# Antibody variants against the ATP synthase epsilon chain

Our target was the ATP synthase epsilon chain of Campylobacter hominis: MDKLFLEIVTPEGEIFANDVKSVQVPGCEGEFGILPRHATLVTTLNAGVIEVINLDGTKDMIAIDDGGCIKVAEDKTTILANGAVYIGGSNESEIAISLQKAKELVKSMSSNTIVYATTIAKIDEQVRQK

The starting antibody Fv, with its heavy and light chains each numbered sequentially, was: VH: QVQLQESGPGLVKPSETLSLTCTVSGFPVSVNSWHWVRQAPGKGLEWLGVIQYPGKTNYNTPFTSRLTISVDTSKNQFSLKLSSVTAADTAVYYCARLQHFSFGHWGQGTLVTVSS VL: EIVLTQSPDFQSVTPKEKVTITCRASQSIDDDLHWYQQKPDQSPKLLIKHATELESGIPSRFSGSGSGTDFTLTINSLEAEDAATYYCQQEDGRKITFGQGTKLEIK

Every structure and outcome here was predicted by a model, and none was measured.

1. With the starting design as the reference, heavy Lys56Arg raised predicted affinity. In CDR-H2, the lysine had made a salt bridge with target Asp56 and a hydrogen bond to target Thr58. Arginine lay against Thr58 and paired with target Asp60 instead, an arrangement that apparently suited its broad charged group despite the nearby target Lys130. This variant became the reference.

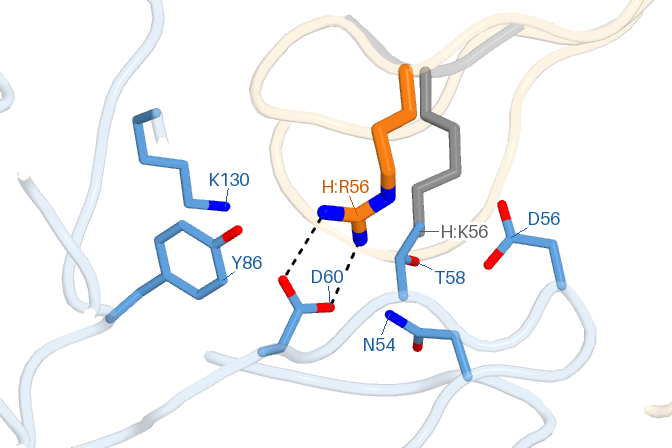
Heavy Lys56Arg near target Asp56, Thr58, Asp60 and Lys130, with the old side chain gray, the new one orange and target residues blue. Only one of the repeated predictions is pictured each time, with dashes for its possible hydrogen bonds; the text follows the consensus of the predictions, so the two can differ.

2. Heavy Tyr53Phe and light Arg94Gly together produced tighter predicted binding. Phenylalanine kept the ring contact with target Tyr86 but gave up the hydrogen bond to target Glu94. The light-chain arginine had lacked a steady partner, whereas glycine grazed target Leu55 and Asp56. Elsewhere, heavy Ser33 and His100 gained hydrogen bonds to target Asn18 and Asp19, respectively. Neither change could be credited alone, and both were carried forward.

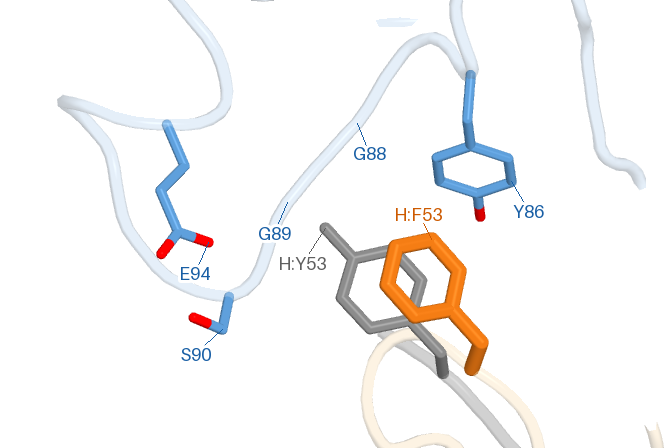
Heavy Tyr53Phe near target Tyr86, Gly89 and Glu94.

3. The variant with heavy Arg56Leu and light Asp31Val lost much of its predicted affinity and could not be placed confidently on the target. The old side chains had formed salt bridges with target Asp60 and Arg37, respectively. Hydrophobic replacements could supply neither, a likely cause, although their separate costs were unresolved.

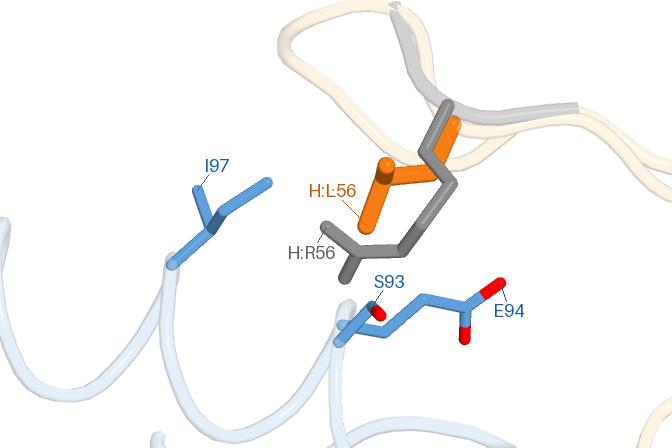
Heavy Arg56Leu, with the reference overlaid on the variant's pose and target Ser93, Glu94 and Ile97 drawn.

4. For heavy Asn58Lys, the predicted consequence for complex formation was a loss. Both side chains only skimmed target Asp56, so the added charge earned no salt bridge. Heavy Asn32 and His100 lost backbone hydrogen bonds to the target while other contacts formed, suggesting an indirect cost.

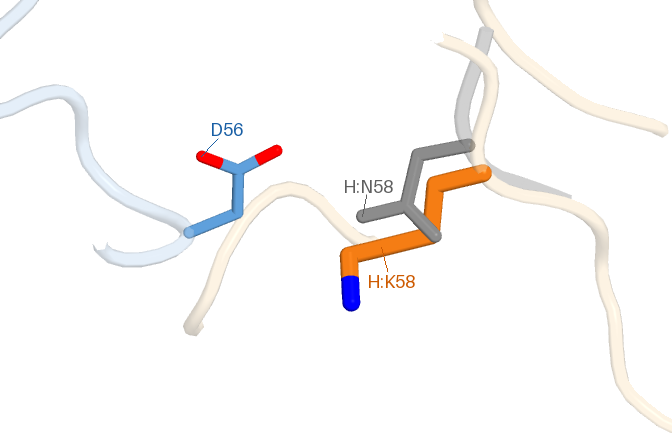
Heavy Asn58Lys beside target Asp56.

5. With heavy Gln99Glu and light Gly93Asp, predicted recognition of the target was about equal to that of the reference. The glutamine had rested on target Phe5, which glutamate hardly reached, while the new aspartate formed a salt bridge with target Lys21. A gain may have offset a loss, and neither change was kept.

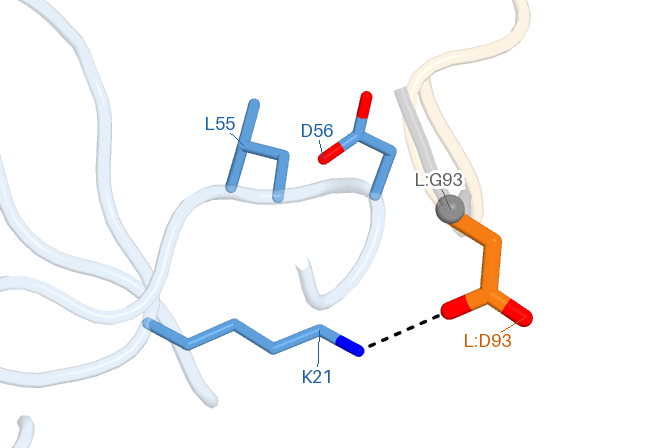
Light Gly93Asp near target Lys21, Leu55 and Asp56.

6. Judged against the reference, the light Asp32Phe variant's modelled hold was neither clearly firmer nor looser. Phenylalanine gave up the salt bridge with target Lys3 but still lay against that residue. Contact with the lysine's hydrocarbon stem may have compensated. The reference kept its aspartate.

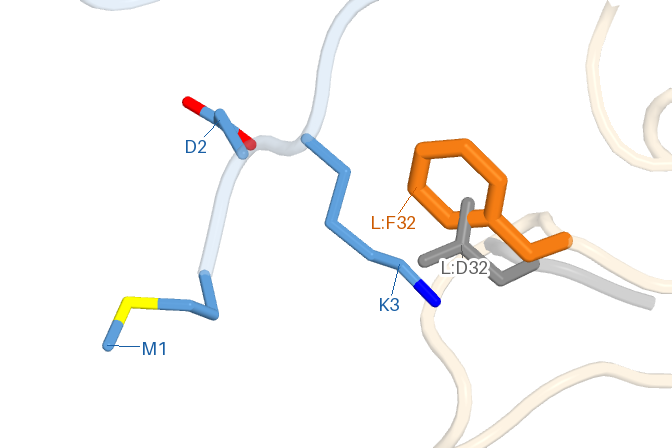
Light Asp32Phe near target Met1, Asp2 and Lys3.

7. Relative to the reference, heavy Val31Met sharply lowered predicted affinity. This CDR-H1 valine had nestled against the target strand from Glu14 to Ala17. With methionine, no reliable binding arrangement emerged, perhaps because the longer side chain could not fit so close to the strand.

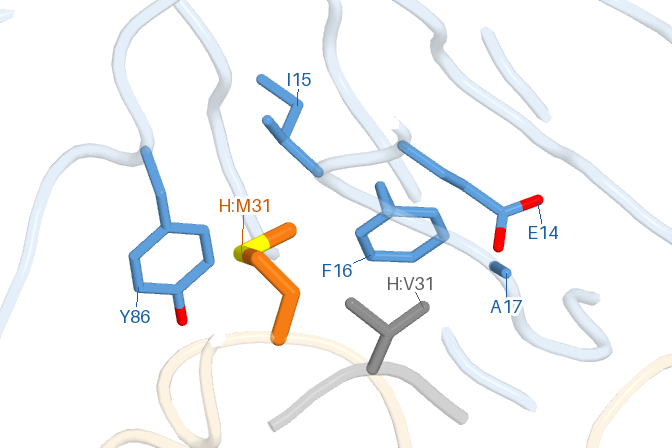
Heavy Val31Met beside target Glu14, Ile15, Phe16 and Ala17.

8. What heavy Asn32Gly produced was slightly weaker predicted binding. Asparagine had hydrogen-bonded to the backbone of target Ala17 through both its own backbone and its side chain. Glycine preserved the backbone pairing, which may explain why the penalty was small.

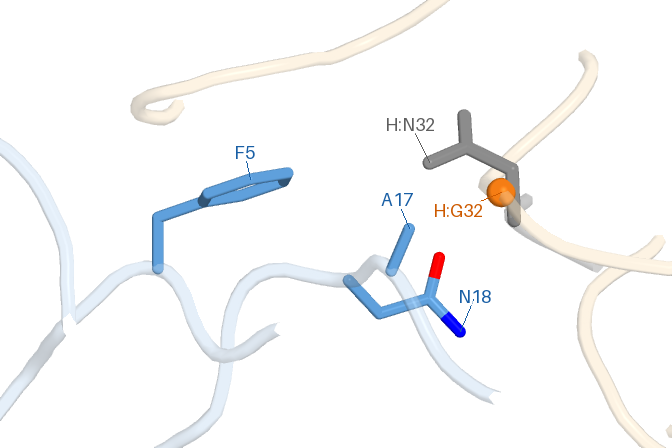
Heavy Asn32Gly near target Phe5, Ala17 and Asn18.

9. The heavy His100Ile variant lost a great deal of predicted affinity. In CDR-H3, histidine had leaned on target Phe5 and Lys76 while its backbone bonded to target Asp19. The variant's placement was uncertain, but a branched aliphatic side chain was plausibly a poor substitute for a flat, polar ring.

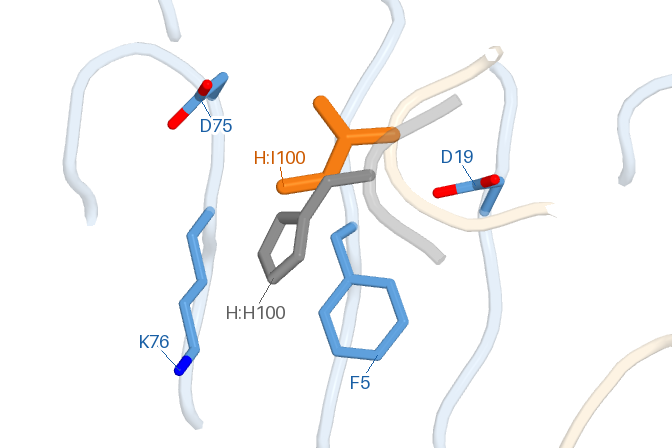
Heavy His100Ile among target Phe5, Asp19, Asp75 and Lys76.

10. For heavy Arg56Gln, the computed effect on complex formation was a large loss, with no dependable pose. Arginine had hydrogen-bonded to target Thr58 and paired with target Asp60. Glutamine, though polar, was shorter and neutral, which pointed to a need for reach and positive charge.

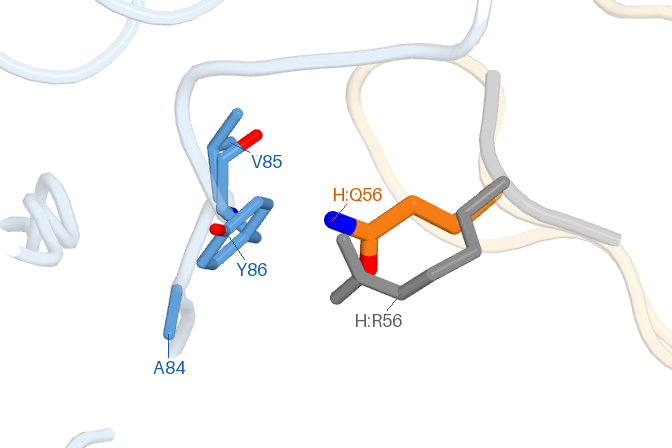
Heavy Arg56Gln, with the reference overlaid on the variant's pose and target Ala84, Val85 and Tyr86 drawn.

11. In the heavy Arg56His variant, predicted recognition was far poorer than in the reference. Histidine hydrogen-bonded to target Asp60 and Tyr86, but the salt bridge and the contact with target Thr58 were gone. As with glutamine, the ability to form hydrogen bonds apparently could not replace a long, charged side chain.

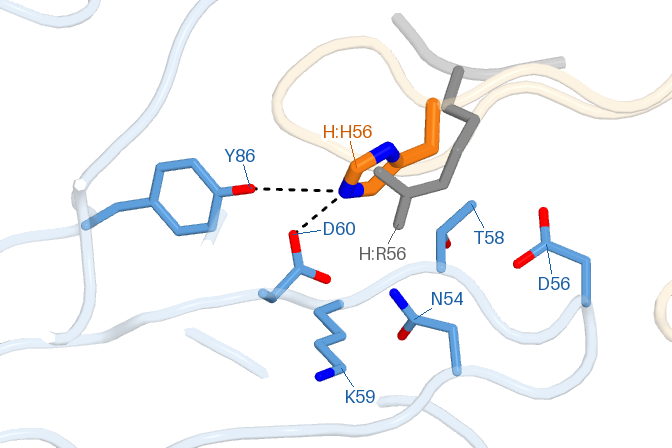
Heavy Arg56His near target Thr58, Asp60 and Tyr86.

12. With heavy Phe101Trp and light Asp32Glu, the modelled hold was far looser than the reference's, and no trustworthy complex emerged. The phenylalanine had fitted against target Lys3, Leu4 and Asp19, and the aspartate had paired with that same lysine. Both replacements were larger, so crowding was plausible, but neither could be blamed alone.

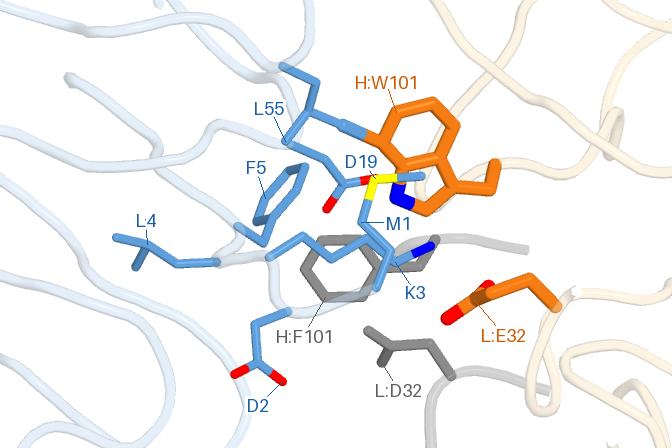
Heavy Phe101Trp and light Asp32Glu around target Lys3, Leu4, Asp19 and Leu55.

13. Against the reference, heavy Ser33Gly with light Asp30Ile greatly lowered predicted affinity and left the pose in doubt. Serine had hydrogen-bonded to target Asn18, and aspartate to the backbone of target Met1. Neither replacement offered a polar side chain. The Met1 bond had vanished without a net penalty in variants 5 and 6, so its loss alone seemed an unlikely explanation.

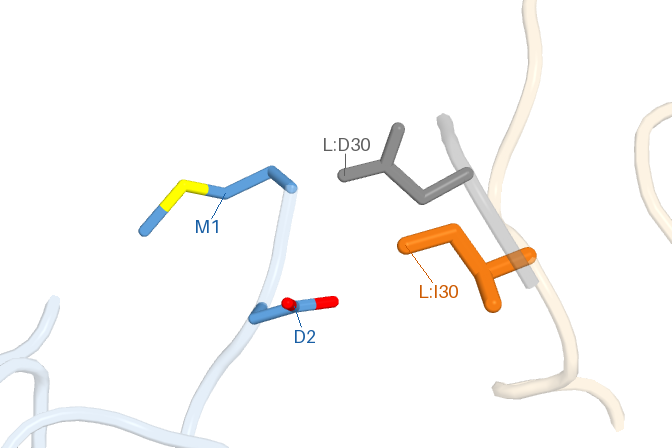
Light Asp30Ile beside target Met1 and Asp2.

14. What heavy Leu98Gln produced was tighter predicted binding. Leucine had only brushed target Asp19, whereas glutamine hydrogen-bonded to it. An amide probably suited that carboxylate better than a hydrocarbon did. Heavy Phe101 also gained contact with target Leu55, although heavy Val31 lost touch with target Ile15 and Phe16. This variant became the reference.

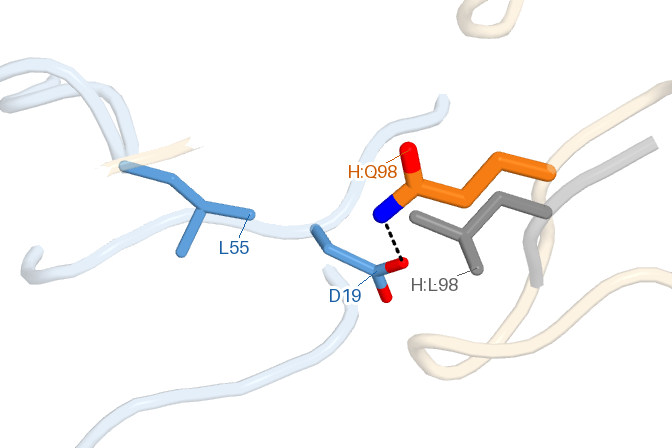
Heavy Leu98Gln near target Asp19 and Leu55.

15. The heavy Asn58His variant suffered a steep drop in predicted affinity and could not be positioned reliably. Asparagine had made only glancing contact with target Asp56, so the contacts did not explain the result. Since lysine had also fared worse, larger side chains may have disturbed this part of CDR-H2.

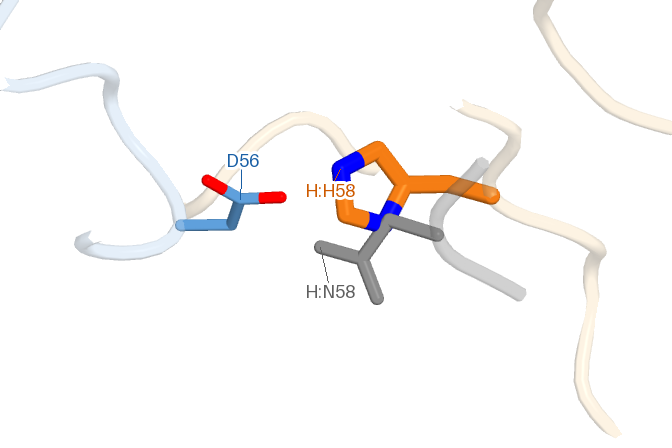
Heavy Asn58His beside target Asp56.

16. For heavy Asn32Lys, the predicted consequence was a large loss in complex formation, with no convincing pose. Asparagine had been bonded to the backbone of target Ala17. Because glycine had cost little, the length or charge of lysine probably mattered more than the missing amide.

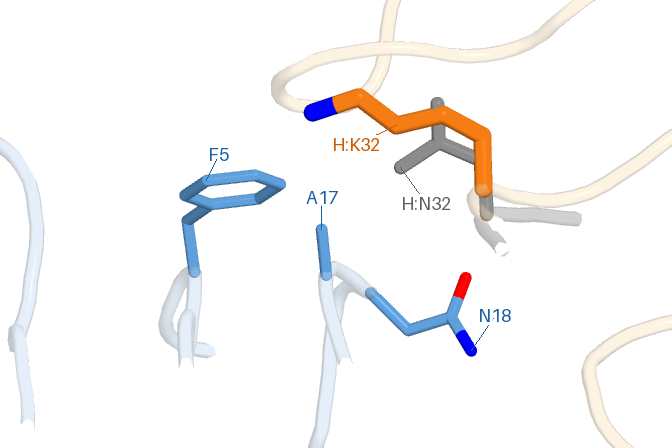
Heavy Asn32Lys near target Phe5, Ala17 and Asn18.

17. With heavy His100Trp and light Glu91Asp, predicted recognition was far poorer than in the reference, and the binding geometry was uncertain. Histidine had engaged target Phe5, Asp19 and the backbone of Asp75, while glutamate had paired with target Lys3 and touched target Leu55. Tryptophan may have been too bulky, aspartate too short, or both.

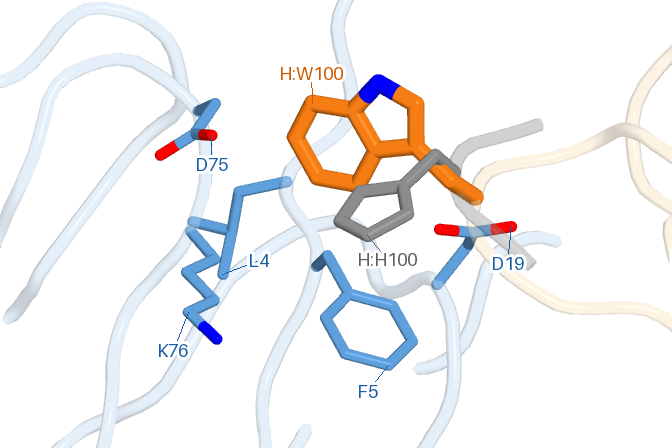
Heavy His100Trp among target Phe5, Asp19, Asp75 and Lys76.

18. Judged against the reference, the light Gly93Val variant's modelled hold was far looser. Glycine had grazed target Leu55 and Asp56, and valine grazed only Leu55. Contacts shifted farther away, with heavy Gln52 losing its hydrogen bond to target Asp60. Since aspartate had been tolerated in variant 5, valine's branching may have strained CDR-L3, though the local contacts gave no clear answer.

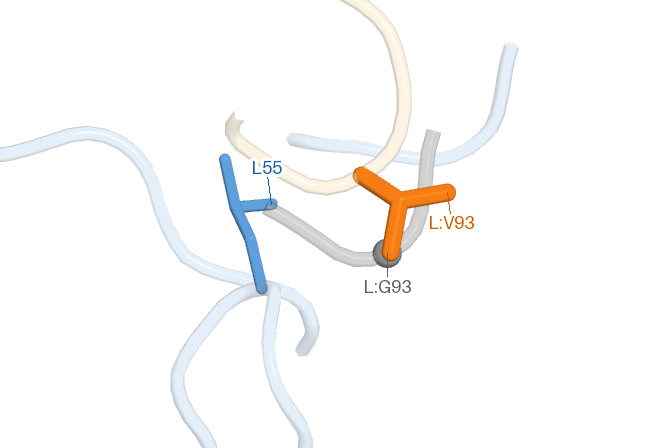
Light Gly93Val beside target Leu55.

The best design overall was variant 14, which carried heavy Tyr53Phe, Lys56Arg and Leu98Gln together with light Arg94Gly. It ranked far above the start in predicted binding, and its interface was modelled with moderate confidence.

Its sequence was: VH: QVQLQESGPGLVKPSETLSLTCTVSGFPVSVNSWHWVRQAPGKGLEWLGVIQFPGRTNYNTPFTSRLTISVDTSKNQFSLKLSSVTAADTAVYYCARQQHFSFGHWGQGTLVTVSS VL: EIVLTQSPDFQSVTPKEKVTITCRASQSIDDDLHWYQQKPDQSPKLLIKHATELESGIPSRFSGSGSGTDFTLTINSLEAEDAATYYCQQEDGGKITFGQGTKLEIK

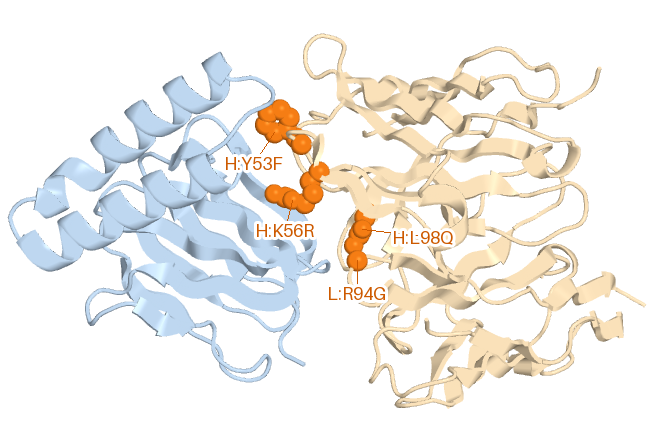
The whole final complex, with the target pale blue, the binder pale orange and the side chains that differ from the start as orange spheres.

So what did this target want from a binder? The predictions favored well-placed partners for its acidic residues: heavy Arg56 for target Asp60 and neighboring Thr58, and heavy Gln98 for target Asp19. They favored moderately sized rings, heavy His100 and Phe101, against target Lys3 to Phe5, and compact residues, heavy Val31, Asn32 and Ser33, along target Ala17 and Asn18. Acidic light Asp31 and Glu91 met target Arg37 and Lys3, although neither was tested alone. Heavy Phe53 and light Gly94 were favored as a pair.

The predictions went against shorter, neutral side chains at heavy position 56, long ones at heavy 31 and 32, and isoleucine at heavy 100. They also disfavored lysine or histidine at heavy 58 and valine at light 93, so even positions that scarcely met the target were best kept small.